An arginine on a loop of our target, a methionine–tRNA ligase from Candidatus Roizmanbacteria, meets both chains of the antibody Fv we start from. Around it lies a site made mostly of loops, mixing acidic and hydrophobic side chains.

Here is the target: MDKNTIGFKDFEKLDLRIGEVKDATPVEGSRKLMMLTVDFGTYREPATILAGILEIYNKEDVVGKKFIFVANLEPKEMAGALSNGMMLAADVENEPFLLEVPQKLANGSQVC

And here is the starting binder: VH: QVQLQESGPGLVAPSQSLSITCTVSGFSVTDHIMNWVRQPPGKGLEWLGMIGRKRYTFYNSALKSRLSISKDNSKSQVFLKMNSLHTDDTARYYCARFKKSSIEYWGQGTTVTVSS VL: DIVLTQSPASLSASVGETVTITCRASGNLDKDLAWYQQKQGKSPQLLVYYADKLADGVPSRFSGSGSGTQYSLKINSLQPDDFGSYYCQHFLGEGTFGGGTKLEIK

Here is the predicted structure of the unmutated complex.
């Protein structure tokens, strides 16, 4: 699927940040959704973010690790829980692959 | 070459438990999402549940109180257990490998008859 | 969970004819729909995934289409080996199957 070309101003609308997963639990009644508690350091309060990774990953794969998040999405209800962001992952044939970032990066660091 | 082979009890009495083993070759159970599906005689396909790569399980909501799916990565085996059998549980039971939001490989299936 | 309704439940057709089977969903699938063929006495086999992508080794006379809540499987120029049952399925929640369509020789 082709997406339209965008300008840099459109890209700048995304607030991309390093976040550390502090806790992760399955969303009840969901085949895919894991509820993440994400720490952004002093940048903002921790956020609850839902990610469709349960078929592939467990809590031990993500807790204590750092990833890139979109921190400024509208809250979205998914399977009866509210998501306040999005974890970036590679999507290969509808299967997520996590993109872990180095531990030395500070929580809340800007990504561009 | 991908192969999936189910092995089950054949005939089981009502109220007892069913255990089926799926033995796979040609791929690693460690790396794949596995599903169970059944088909009563002359009827359609019914999804039973799945086990994820890291053992997260999710089941058909109508049956989940009676189902348990597990796996042994080192033996290349996936297991289905169903408790409190009824005659309506008579079916051919399939294990299956999931990818691309679909079941890409099916086992041959094993028939289980629940009868007094 | 999203319910799938297949139609027709059965149909008869002759070799060489073209047939279309439909699958309707109670909610938007966003092309997350697969089609399977099950020949008499055999295991199901994947024909189509993501609504319109042919699985490896499936003849091009099979095609899938649709979006939203309406999906179709088309079989051009039926061959003797195409008779059997056809199922749609999605995985947006539970792995829900349609009720099936039996394709019989006329």

Every structure and outcome you will hear about is a computer prediction, not a measurement. Numbering runs sequentially along each chain. Binder residues are always labelled heavy or light; the rest, like our arginine, Arg31, are the target's. Each mutant is built on and compared with the best so far, the working design.

Under heavy F58P + light F91L + light G93A, predicted binding is worse. Heavy Phe58 lies against Gly29, Ser30 and Arg31, whereas proline reaches only Arg31, and light Leu91 gives up a backbone hydrogen bond to that arginine. New contacts elsewhere, including a salt bridge from light Asp32 to Lys32, apparently cannot compensate.

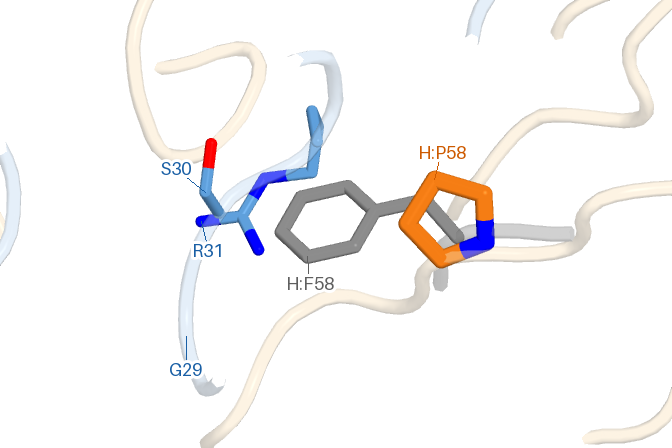
Heavy F58P, with the old side chain gray, the new one orange, and target Gly29, Ser30 and Arg31 blue. Each close-up shows one of several predicted models, with close polar atoms joined by dashes; only those that persist from model to model count as bonds in the text.

The thing to know about heavy I33H + heavy Y56N is that it greatly weakens the modelled interaction. Heavy Ile33 rests on Glu55 and Ile56, while heavy Tyr56 contacts Pro26, Arg31 and Leu54 and hydrogen-bonds to the Ser30 backbone. Their polar replacements may undo that packing, but the mutant has no reliable pose to inspect.

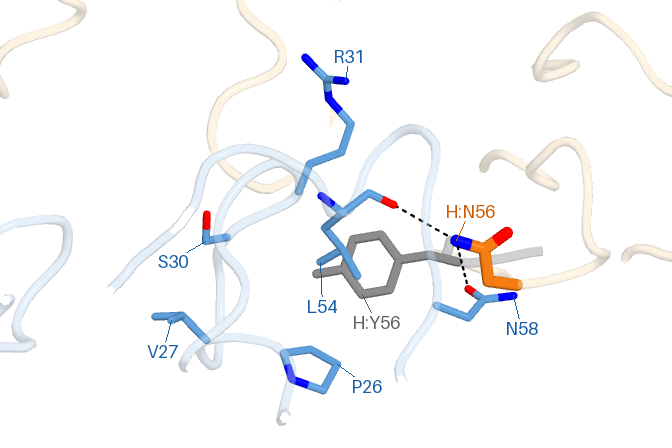
Heavy Y56N near target Pro26, Ser30, Arg31 and Leu54.

Predicted affinity for the heavy F98L mutant stays about the same. Either side chain only grazes Arg31 and Glu55 from CDR-H3, so the ring seems to add little. The starting sequence remains our working design.

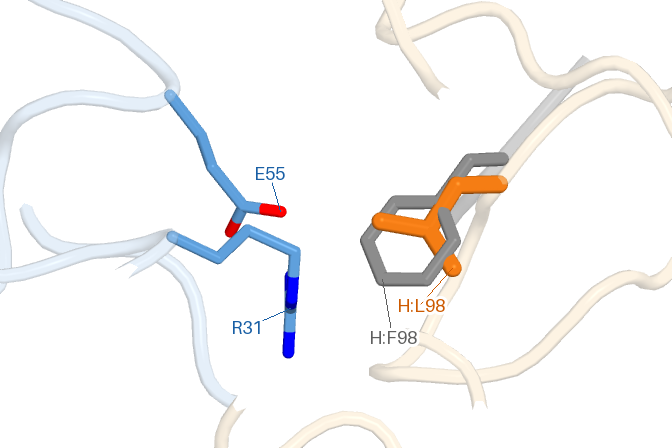
Heavy F98L beside target Arg31 and Glu55.

The binder bearing light F91S far outperforms the working design in predicted binding, and replaces it. In CDR-L3, the phenylalanine leans on Arg31 and hydrogen-bonds to it through the backbone; serine merely brushes Arg31 and Lys32. Those contacts don't explain the gain, though a small side chain may relieve crowding.

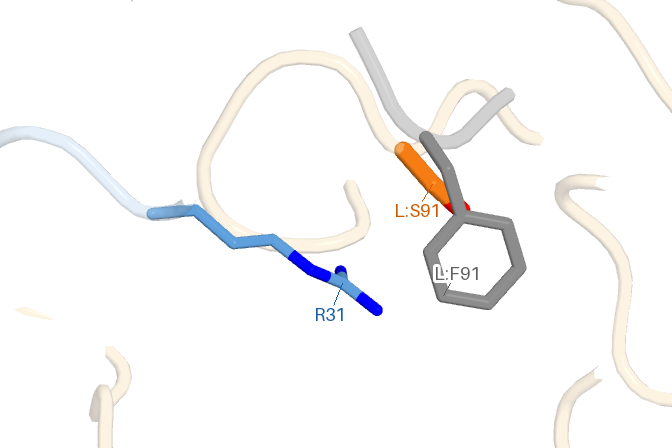
Light F91S beside target Arg31.

Now, when it comes to heavy I33V + heavy R53Y, computed binding gets better, and both substitutions carry forward. Heavy Val33, in CDR-H1, keeps Glu55 but lets go of Ile56. Heavy Tyr53, in CDR-H2, preserves the backbone bond with Glu55 and the contact with Ile56, adding packing and a hydrogen bond to Glu95. That addition plausibly helps, but we can't separate the two substitutions.

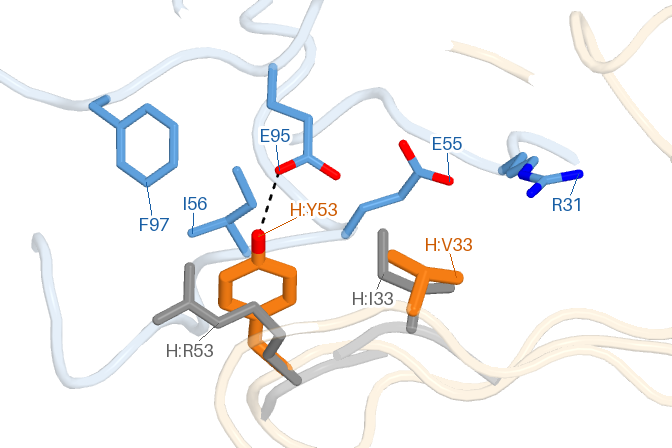
Heavy R53Y + heavy I33V among target Glu55, Ile56, Glu95 and Phe97.

Under heavy Y56W + light G93N, expected binding is far worse. Both original residues engage Arg31, the tyrosine by packing and the glycine through its backbone. Tryptophan is bulkier and lacks the hydroxyl, but with no trustworthy pose, a poor fit is only a guess.

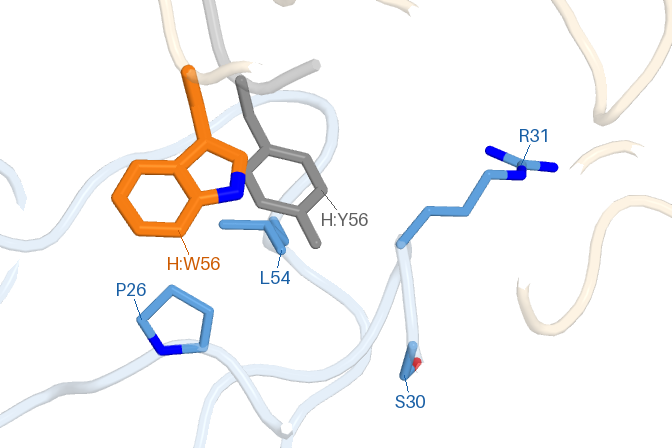
Heavy Y56W with target Pro26, Ser30, Arg31 and Leu54.

The thing to know about heavy V33F + heavy Y56K + heavy F98N is that it sharply weakens the predicted interaction. A large ring replaces the valine touching Glu55, and a positive charge replaces the tyrosine touching Arg31. Crowding and repulsion are both conceivable, although the mutant's placement is too uncertain to tell.

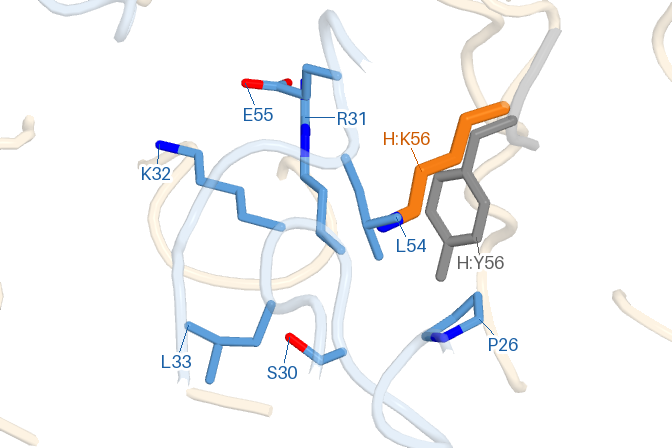
Heavy Y56K, laid onto the earlier design's pose, near target Pro26, Ser30, Arg31 and Leu54.

Predicted affinity for the heavy Y53F + light Y50W + light G95H mutant goes down steeply. Heavy Phe53 loses the tyrosine's contacts with Glu95. Light Trp50, in CDR-L2, still touches Asn94 but drops a hydrogen bond to the Glu93 backbone, while light His95 stays marginal. The pose shifts, and heavy Lys99 loses its salt bridge to Glu95, so the cost may be spread over several polar links.

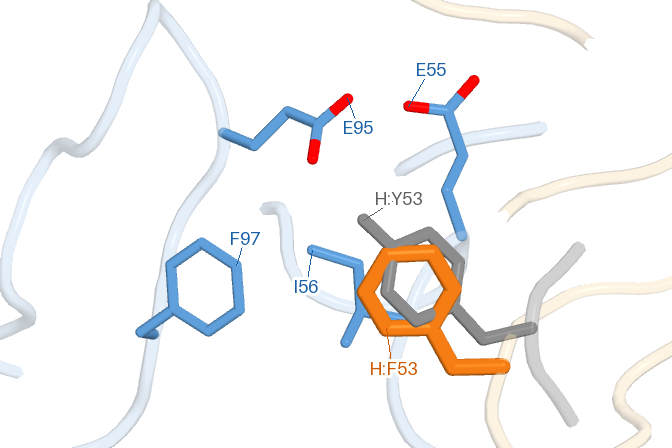
Heavy Y53F facing target Glu55, Ile56, Glu95 and Phe97.

The binder bearing heavy K99L + light S91H is predicted to fall far short of the working design. Leucine cannot form the lysine's salt bridge to Glu95, and histidine returns bulk to the vicinity of Arg31. Either could matter; no dependable pose emerges.

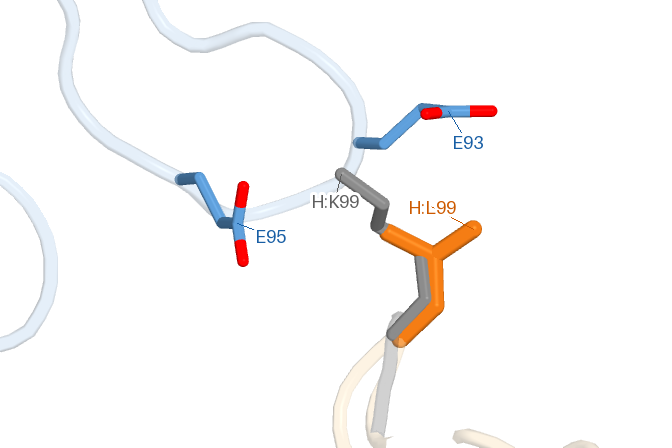
Heavy K99L, laid onto the earlier design's pose, near target Glu93 and Glu95.

Now, when it comes to heavy Y56M, modelled binding gets much worse. Methionine still reaches Pro26 and Leu54 but loses Arg31 and the hydrogen bond to Ser30, and light Gly93 also releases Arg31. Because this substitution comes alone, it suggests that hydrophobicity is not enough here: the ring, the hydroxyl or both seem to count.

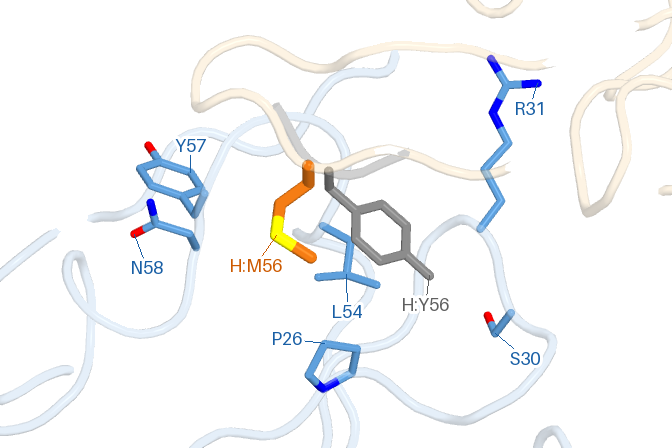
Heavy Y56M among target Pro26, Ser30, Arg31 and Leu54.

Under heavy Y53V + heavy K100R, predicted binding is essentially unaffected, and neither is kept. Heavy Val53 loses Glu95 but retains Ile56 and the backbone bond with Glu55, while heavy Arg100 touches Glu93 as the lysine does. Unless the substitutions offset each other, the tyrosine's bond to Glu95 looks dispensable.

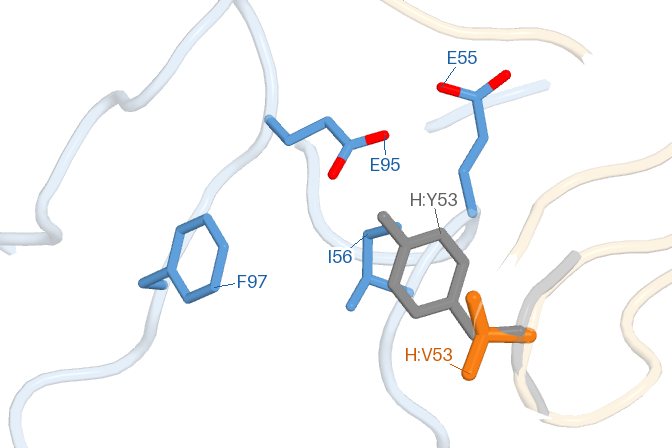
Heavy Y53V beside target Glu55, Ile56, Glu95 and Phe97.

The thing to know about light G93D is that it leaves the computed binding much as it is. Aspartate keeps the backbone's bond to Arg31 and adds one to the arginine's own backbone. An extra hydrogen bond need not pay, perhaps because polar groups must shed water to form it. Glycine stays.

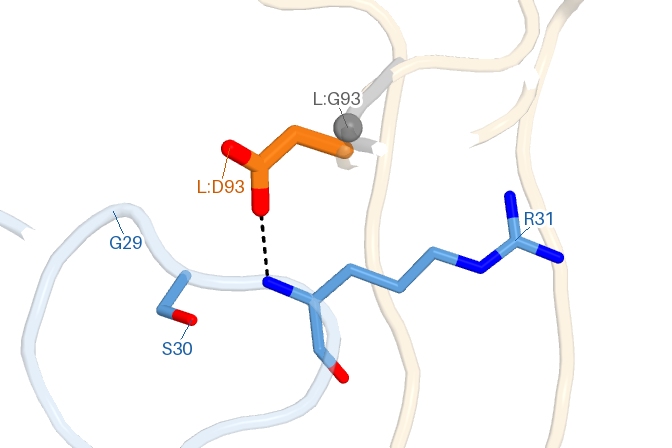
Light G93D near target Gly29, Ser30 and Arg31.

Predicted affinity for the heavy Y53W + light Y50G + light G93Q mutant goes up, making it the working design. Heavy Trp53 holds on to Glu55 and Ile56 and trades Glu95 for Phe97, a natural partner for a broad aromatic ring. Light Gly50 gives up Glu93 and Asn94, while light Gln93 adds a bond to the Arg31 backbone. Aspartate makes that same bond without benefit, which hints at the tryptophan, but nothing isolates it.

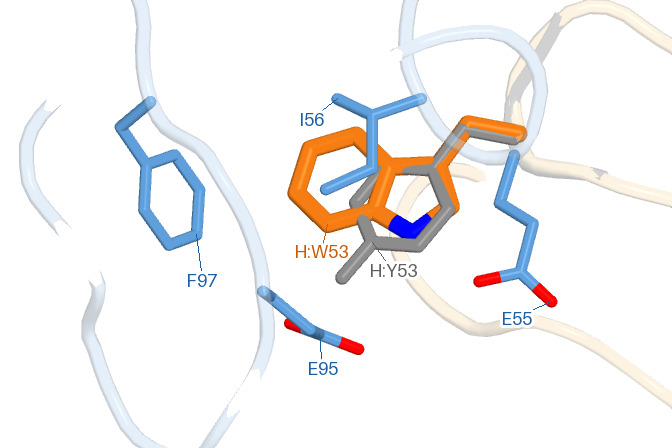
Heavy Y53W with target Glu55, Ile56, Glu95 and Phe97.

The binder bearing heavy F58L + light S91E + light L92W badly underperforms the working design in the prediction. Heavy Leu58 loses Ser30, and light Glu91 scarcely reaches Arg31 despite its opposite charge. Light Trp92 gains Lys32 and Leu33, and heavy Met50 moves from Glu55 to Arg31. The new packing seems a poor exchange for the old.

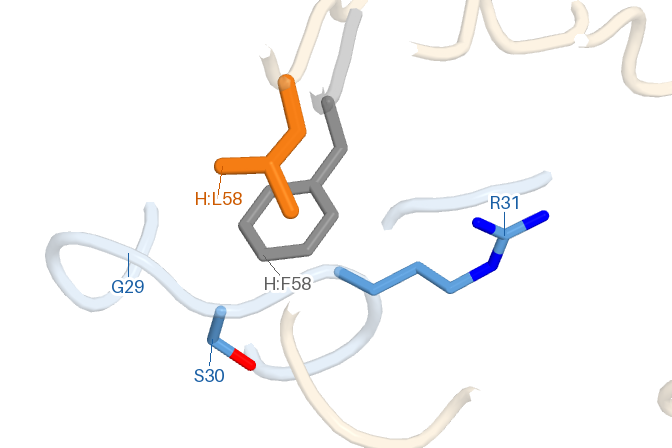
Heavy F58L alongside target Gly29, Ser30 and Arg31.

Now, when it comes to heavy K54G, expected binding gets far worse. The lysine lies along Tyr57 and Asn58 and forms a salt bridge with Asp61, on a helix. Glycine only skims Asn58, so losing both reach and charge probably explains the fall.

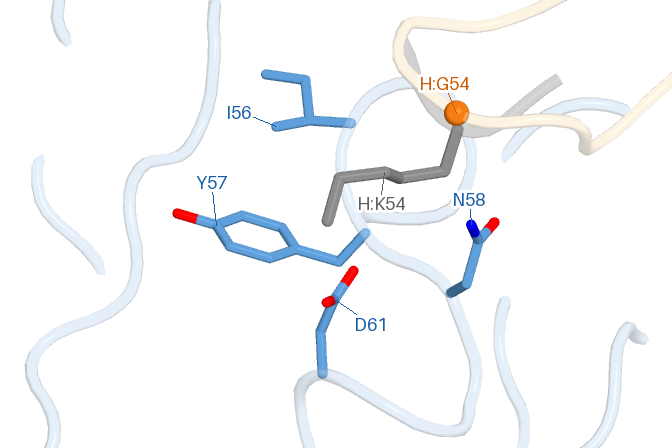
Heavy K54G near target Tyr57, Asn58 and Asp61.

The best design overall therefore carries heavy I33V + heavy R53W + light Y50G + light F91S + light G93Q. It is predicted to bind far better than the start, with a confidently modelled interface.

Here is its sequence: VH: QVQLQESGPGLVAPSQSLSITCTVSGFSVTDHVMNWVRQPPGKGLEWLGMIGWKRYTFYNSALKSRLSISKDNSKSQVFLKMNSLHTDDTARYYCARFKKSSIEYWGQGTTVTVSS VL: DIVLTQSPASLSASVGETVTITCRASGNLDKDLAWYQQKQGKSPQLLVYGADKLADGVPSRFSGSGSGTQYSLKINSLQPDDFGSYYCQHSLQEGTFGGGTKLEIK

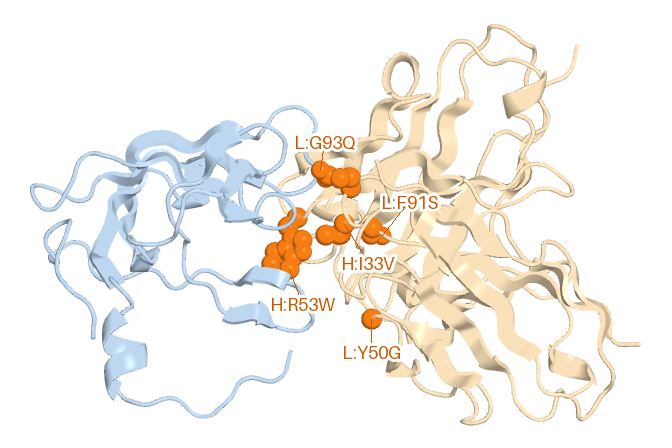
The whole final complex, target pale blue and binder pale orange, with side chains that differ from the start as orange spheres.

So what does this target want? The predictions favor an interface carried by CDR-H2: heavy Tyr56 and, less certainly, heavy Phe58 against the Arg31 loop, and heavy Lys54 reaching Asp61. Heavy position 53 keeps its backbone bond to Glu55 with every side chain tried, and tryptophan there also reaches Phe97. In CDR-H3, heavy Lys99 and heavy Lys100 supply positive charge, both ending up paired with Glu93. Near Arg31, the predictions prefer a small serine at light position 91 and accept a polar side chain at light position 93.

They discourage replacing heavy Tyr56 or stripping the side chain from heavy Lys54. On the weaker evidence of combined substitutions, they also argue against losing the ring of heavy Phe58 or the charge of heavy Lys99.